Reading the interface of a minibinder against a cupin barrel protein

A valine in a surface loop stood out at this site, with side chains from two binder helices gathered around it. It belonged to the target, a Cupin 2 conserved barrel domain-containing protein from Thermodesulfobacteriota, and the binder was a 94-residue miniprotein. All structures and effects on binding here were computed, not measured.

Target sequence: MSEIKSVGTMQLIDNYDALKYYPTGVEGDLAPMLHGEHLSSHAMIIPPGFYPPHSHPMELLIICVKGSCDIFQGDGSVRGVMNPGSVALVPPNAEIGQEIHGPEPCQILVMVAPTVRTREEFVAMLDKASV

Starting binder: MSRRERRVLRRIEEAERDARKVLRLSAQLQEVWKSPGRRRLPRETREELQELAEGLKKVLEDPEARAAMNPIQYFRLSYAYQTARWYLRRIRPE

Folding the sequences together gives this model.
């Protein structure tokens, strides 16, 4: 079950691993986490593979917590590596490609600014799309 | 549901099918991309990828379609479009 607890005006998730993950169909599985007034967040489990660069209008902060992945732009000559503990900032509209060499999946936490929708809206849409 | 709304939803459904075609091609294109010394795409495959990319772009840029997409649909269509564009720029025609 999703286990968001209230701590006064704060929200708490005990463990992002215990959240419900939904298949994206393109880049592994995604679990909504917390959605606030200015920031939202989700977790991803991305299997080994090559994920060509793409961009988002929102700013992303990405934290690698398990496995590893290369992050790259363009043809892959501009490249860095994320390991557990690595943090990357992706500006709005910047391209980011990923390559997970494996054999283990890469697990990341993603913070998104600004918040685009409520968690309830996001979950409802994910439930509908998972059919 | 109005006639216009049904037309928009069918357009999105068609784009979803096109996105899946891009993702199937992407798996094959990855092999071409990784092959030593061979970065060429058969003419027929390149033309198909280009047509798919143009179709996806039109739906993604259509305000009515964008308003009707849920965020996962938008993500999948945008991802597929950007994947197709990237391969078209990187793999040379045969």
């Amino acid at each position: 079950m999703s286990e968001i607890k209230s701590v006064g005006t704060m929200q708490l998730i005990d463990n992002y691993d215990a959240l419900k993950y939904y298949p994206t169909g393109v880049e592994g599985d995604l679990a909504p986490m917390l959605h606030g007034e200015h920031l939202s967040s989700h977790a991803m489990i991305i299997p080994p593979g090559f994920y060509p660069p793409h961009s988002h209008p929102m700013e992303l902060l990405i934290i690698c917590v398990k496995g590893s992945c290369d992050i790259f732009q363009g043809d892959g000559s501009v490249r860095g590596v994320m390991n557990p503990g690595s943090v990357a900032l992706v500006p709005p509209n910047a391209e980011i490609g990923q390559e997970i060499h494996g054999p283990e999946p890469c697990q990341i936490l993603v913070m998104v600014a600004p918040t685009v929708r409520t968690r309830e809206e996001f979950v409802a849409m994910l439930d509908k799309a998972s059919v | 549901m109005s006639r216009r709304e049904r037309r928009v939803l069918r357009r999105i459904e068609e784009a979803e099918r096109d996105a899946r075609k891009v993702l199937r091609l992407s798996a094959q294109l990855q092999e071409v991309w990784k092959s030593p010394g061979r970065r060429r795409l058969p003419r027929e495959t390149r033309e198909e990828l280009q047509e798919l990319a143009e179709g996806l772009k039109k739906v993604l840029e259509d305000p009515e379609a964008r308003a009707a997409m849920n965020p996962i649909q938008y993500f999948r269509l945008s991802y597929a479009y950007q994947t197709a564009r990237w391969y078209l720029r990187r793999i040379r025609p045969e």

Each design mutated the best binder so far, called the template, and was compared with it. Mutations always refer to the binder.

The first design was Q30V, in helix 1, where the glutamine lay against the target's F50. It was predicted to be neutral for binding, so the template stayed. Valine still reached F50, suggesting that a small nonpolar group served as well beside that ring.

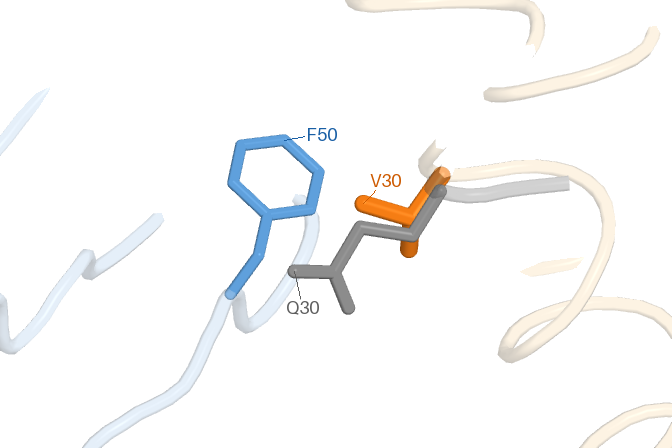
Q30V beside target F50, with the old side chain in gray, the new one in orange and target residues in blue. Each close-up shows one of several predicted models, with close polar atoms joined by dashes; the description keeps to bonds found in a majority of the models.

K34L, also in helix 1, replaced a lysine that formed a salt bridge with target E99. The change seemed to do nothing in the model. Leucine only grazed E99, so the bridge was probably worth little, as is common for charge pairs exposed to water.

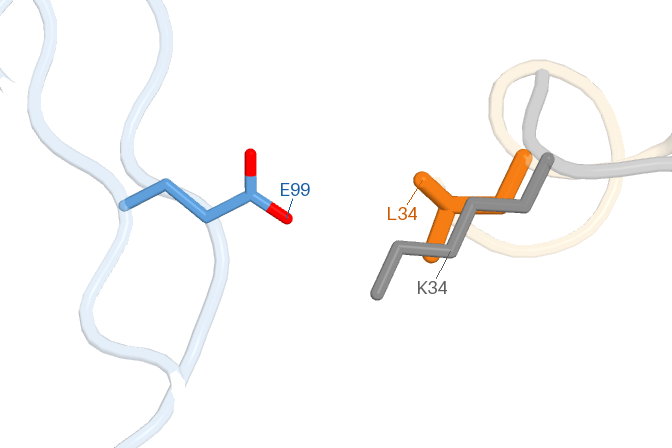
K34L near target E99.

Next came V32A/Y79H/Q82A. V32 had no steady target contact. In helix 4, Y79 touched target V26 and H54, while Q82 touched H54 and hydrogen bonded to S55. With these introduced, binding was predicted to weaken, and they were dropped. H79 kept the old contacts and added a hydrogen bond to target E27, but A82 lost the S55 bonds, and binder L23 and R76 left target V26. Looser packing may have been responsible, though no single mutation could be blamed.

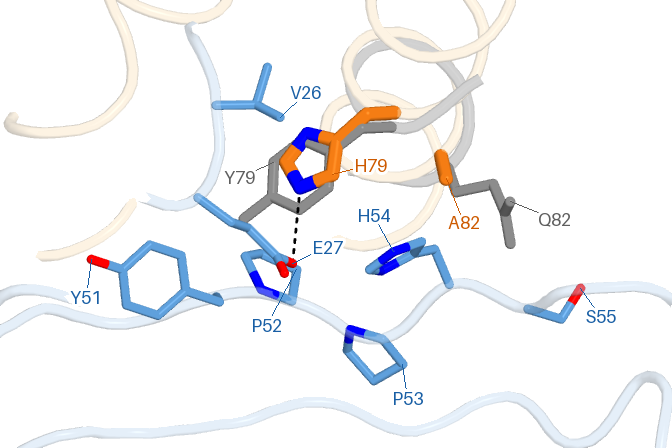
Y79H/Q82A among target V26, E27, H54 and S55.

Q30W returned to the glutamine beside target F50. This binder was computed to bind about as strongly as the template. Tryptophan spread across target P48, G49 and F50 and hydrogen bonded to E99, while binder K34 lost its bridge to E99. Gains and losses may have cancelled.

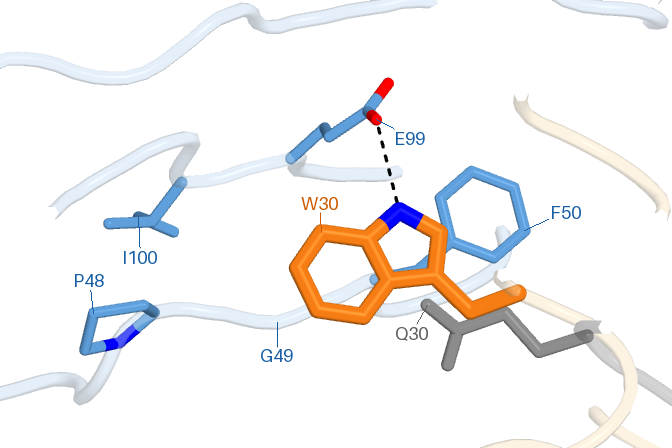
Q30W with target P48, G49, F50 and E99.

Y79F removed the hydroxyl from the ring touching target V26 and H54. Predicted binding persisted essentially unchanged. Phenylalanine held both contacts and also reached target E27 and Y51, which suggested that the hydroxyl was dispensable.

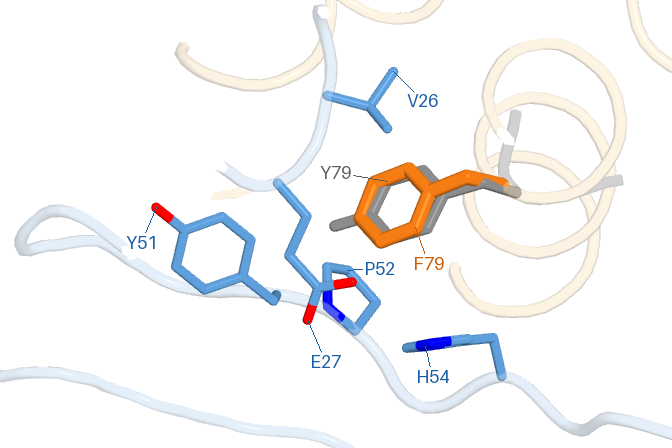
Y79F with target V26, E27, Y51 and H54.

Q82M replaced the glutamine that touched target H54 and hydrogen bonded to the side chain and backbone of S55. The predicted effect pointed neither up nor down. Methionine kept only H54, and binder R85 gained a salt bridge to target E95. The S55 bonds were apparently replaceable, at least with a side chain of similar length.

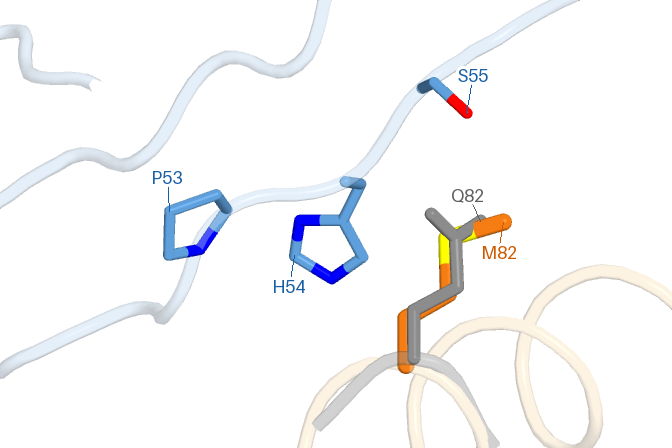
Q82M beside target H54 and S55.

F75Y added a hydroxyl to the helix 4 ring resting on target T24 and V26. It was predicted to benefit binding and became the template. Tyrosine retained both contacts and hydrogen bonded to target E27, which binder Y79 now touched too. The likely advantage was supplying that carboxylate with a donor while preserving the ring's packing.

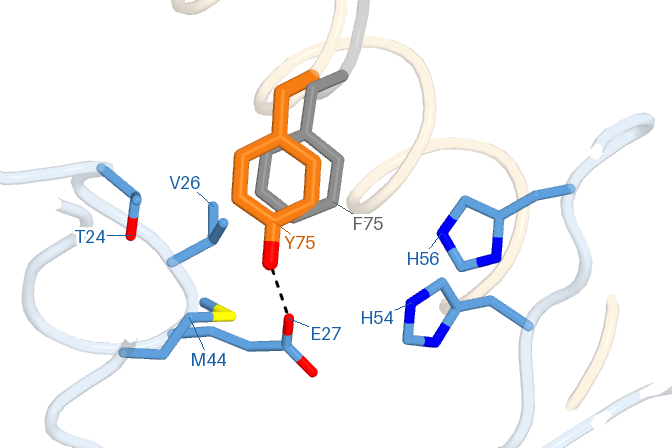
F75Y with target T24, V26 and E27.

N70D altered the loop before helix 4, where asparagine touched target M125. It appeared to make no difference to modelled binding and was set aside. Aspartate, nearly the same shape, stayed on M125 and reached target A129, so the charge seemed to be tolerated.

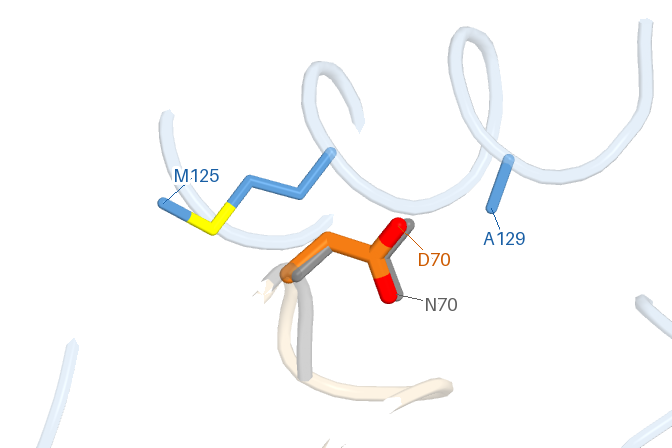
N70D near target M125 and A129.

Y75Q replaced the tyrosine that contacted target T24, V26 and E27. Once it was introduced, binding was expected to weaken, and Y75 was retained. Glutamine lost those contacts and merely brushed target H56. A flexible amide can donate hydrogen bonds, but it probably could not replace a broad ring against this loop.

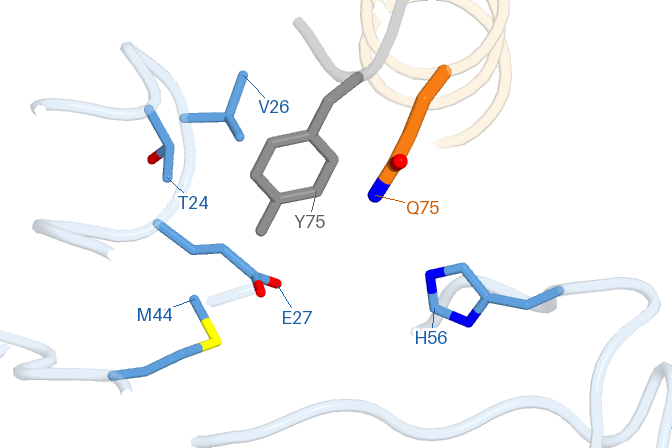
Y75Q with target T24, V26, E27 and H56.

In Q30E/P71D/Y87H, the original residues touched target F50, R117 and M125, and P52, respectively. This binder was predicted to bind more weakly than the template and was discarded. E30 stayed on F50 and D71 gained a salt bridge to R117, but H87 scarcely reached P52. Losing that ring contact, or the rigid proline at the start of helix 4, could have outweighed the bridge, but the effects were not separated.

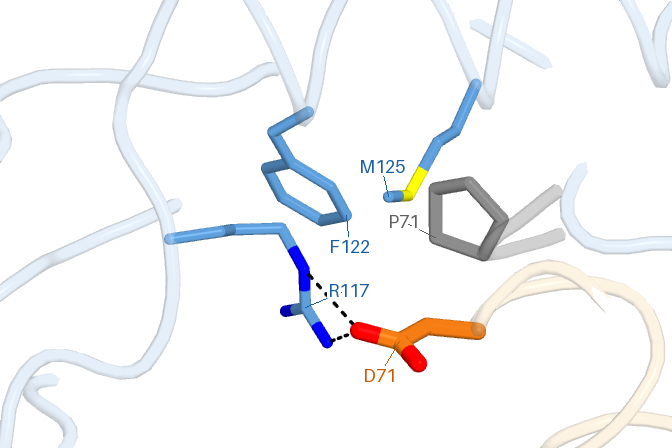
P71D with target R117, F122 and M125.

L23Q put a polar group in helix 1 where leucine touched target V26. Modelled binding held steady. Glutamine hardly met V26, so the leucine's contact was probably a minor one.

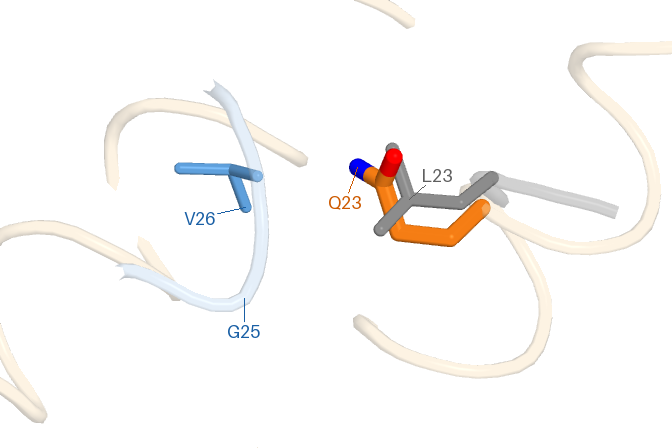
L23Q near target G25 and V26.

I72L moved the branch point of a helix 4 side chain lying against target L126. Predicted binding moved in neither direction. Leucine touched both L126 and A129, suggesting that this nonpolar patch on the target's helix was not particular about shape.

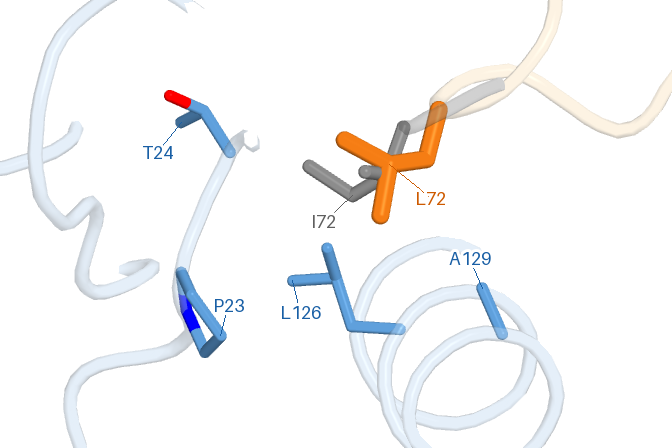
I72L with target L126 and A129.

I72M/Y79F/R90N changed the residues facing target L126, the V26/E27/H54 patch, and G74 and D75, respectively. Together they were predicted to be neutral, and the template stayed. M72 added target T24 and A129, F79 added Y51, and N90 kept only faint contact. Extra reach at 72 and 79 may have offset a loss at 90, or each change may have mattered little.

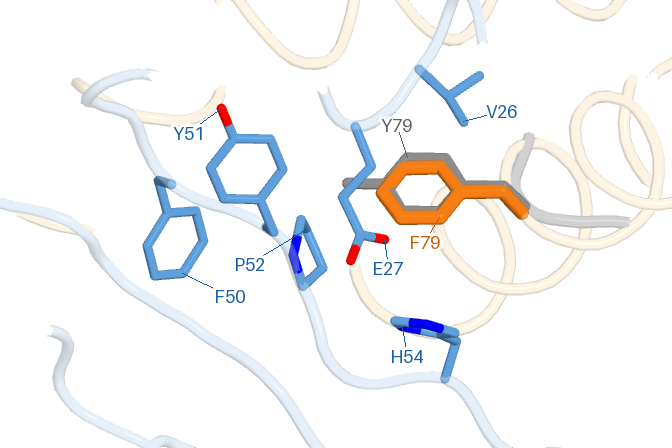
Y79F with target V26, E27, Y51 and H54.

N70Y placed a ring where the loop asparagine touched target M125. The change seemed to hurt in the prediction and was not kept. Tyrosine left M125 and only skimmed target K128, while binder I72 lost target L126. Since aspartate had been tolerated, bulk was the likely problem.

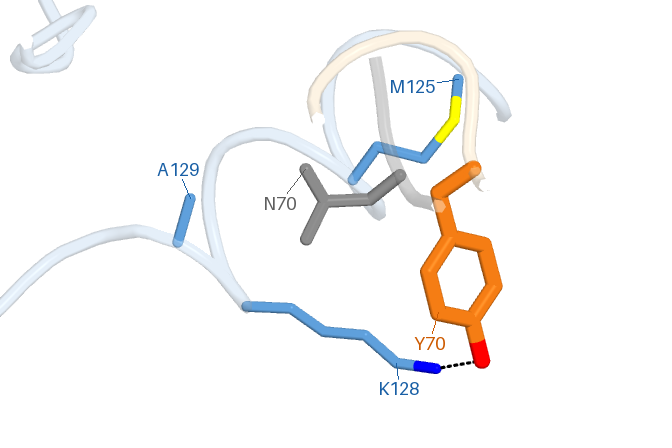
N70Y near target M125, K128 and A129.

S26R lengthened a helix 1 serine that had no steady target contact. With it introduced, binding was predicted to improve, making this the new template. Binder R26 hydrogen bonded to the backbone of target V26, presumably spanning a gap too wide for serine. Binder P71 and I72 also gained target V116 and F122, respectively, although binder R90 drew back from target G74.

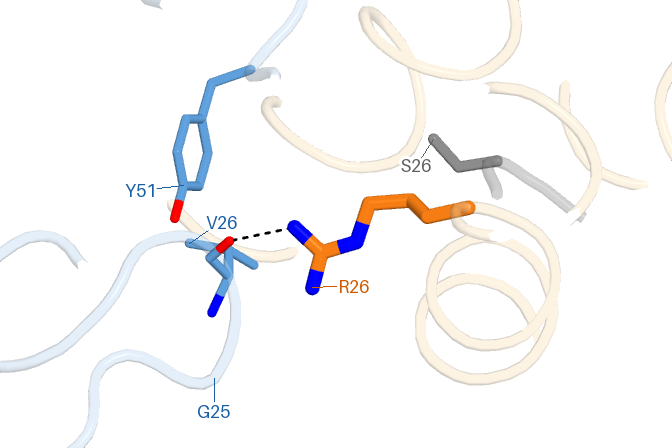
Binder S26R with target G25, V26 and Y51.

R90K changed a helix 4 arginine that by now only brushed target G74 and D75. This binder was computed to bind more weakly, so arginine stayed. Lysine kept the charge and made similarly faint contact, while binder P71 lost target V116 and a few contacts appeared elsewhere. The contacts did not explain the decline.

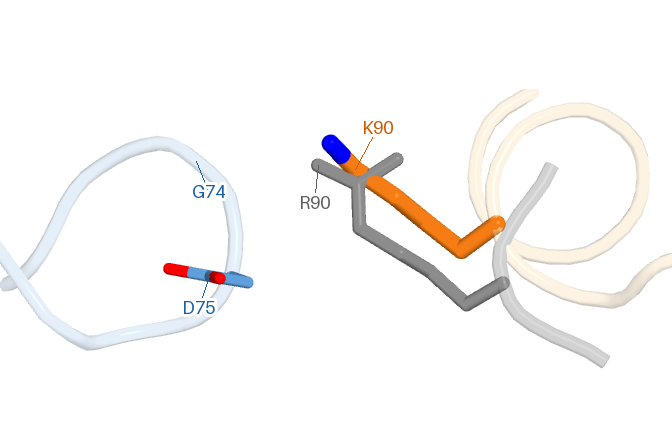
R90K near target G74 and D75.

V32A/N70D/T83A combined a position with no steady contact, the loop residue on target M125, and a helix 4 threonine grazing target P52. With all three applied, predicted binding strengthened, and they were carried forward. Their own contacts hardly changed, but binder Q30 gained a hydrogen bond to the backbone of target F50, and binder R85 a bridge to target E95. Alanine favors helices and may have helped the binder settle. N70D had been neutral in an earlier template, and neither alanine was tested alone, so the credit stayed with the set.

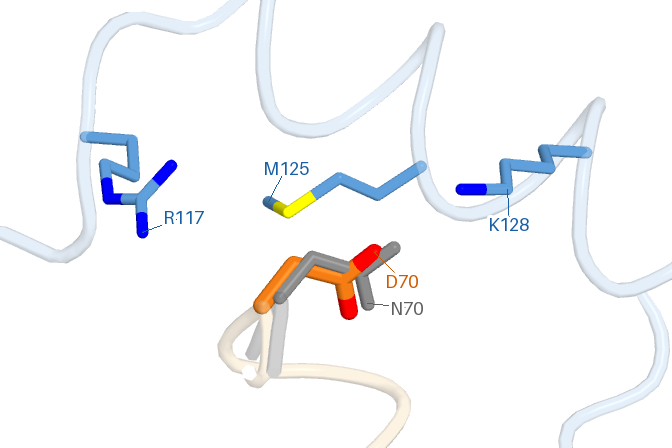
N70D with target R117, M125 and K128.

Y79R put a positive charge in place of the ring touching target V26, E27 and H54. Predicted binding went sharply downward, and the mutation was dropped. Arginine formed a salt bridge with E27 and still touched V26 and H54, but binder D70, P71 and I72 lost target M125, V116 and F122, respectively. A flat ring here probably helped seat helix 4 in a way the charge pair could not.

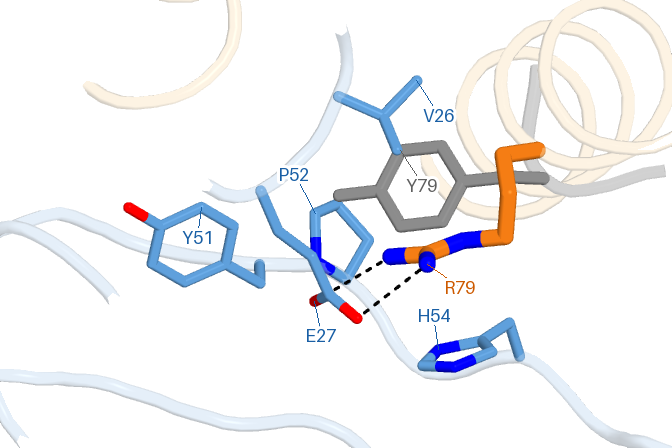
Y79R with target V26, E27 and H54.

A19V/R38P/Y79V altered a helix 1 alanine and a loop arginine, neither in steady contact, plus the tyrosine on target V26, E27 and H54. The set was predicted to be severely detrimental and was not kept. V19 just grazed target V26, P38 made no steady contact, and V79 lost target E27. Binder R26 also lost its backbone hydrogen bond. Removing the ring was a plausible cause given Y79R, though the other mutations may have contributed.

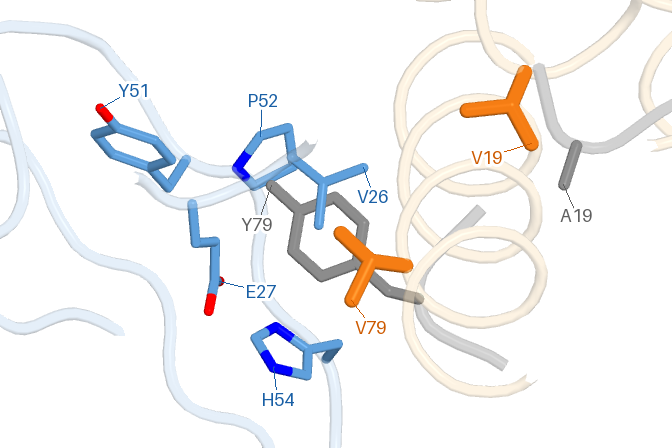
Y79V and A19V with target V26, E27, Y51 and H54.

The best design overall was therefore S26R/V32A/N70D/F75Y/T83A. It was predicted to bind far better than the starting binder, with a confidently modelled interface.

Final binder: MSRRERRVLRRIEEAERDARKVLRLRAQLQEAWKSPGRRRLPRETREELQELAEGLKKVLEDPEARAAMDPIQYYRLSYAYQAARWYLRRIRPE

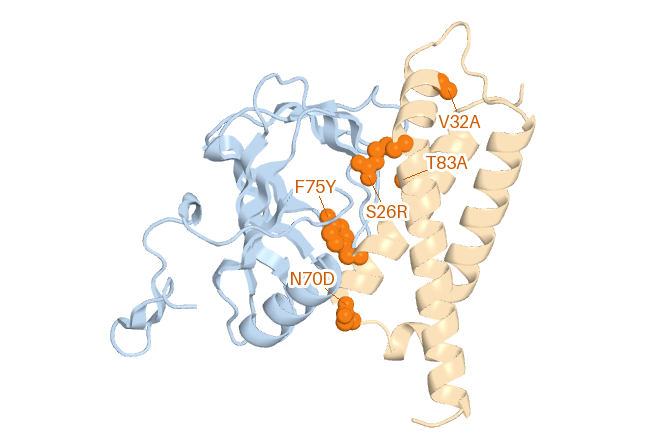
The final complex, with the target in pale blue, the binder in pale orange and side chains that differ from the start as orange spheres.

Overall, the predictions favored aromatic rings against the target's T24 to E27 loop and H54: tyrosine at binder 75, donating to E27, and tyrosine or phenylalanine at 79. They also favored arginine at binder 26 to reach that loop's backbone. Against the target's M125 and L126, they supported a compact residue at 70 and a nonpolar one at 72, with P71 retained. Binder W33, W86 and Y87 covered the target's F50 to P53 stretch, although none was mutated alone. Positions 23, 30, 34 and 82 tolerated the single substitutions tried, and alanines at 32 and 83 were favored as part of a set. The changes to avoid, according to the predictions, were removing either ring at 75 or 79, even in exchange for a salt bridge, adding bulk at 70, and swapping R90 for lysine.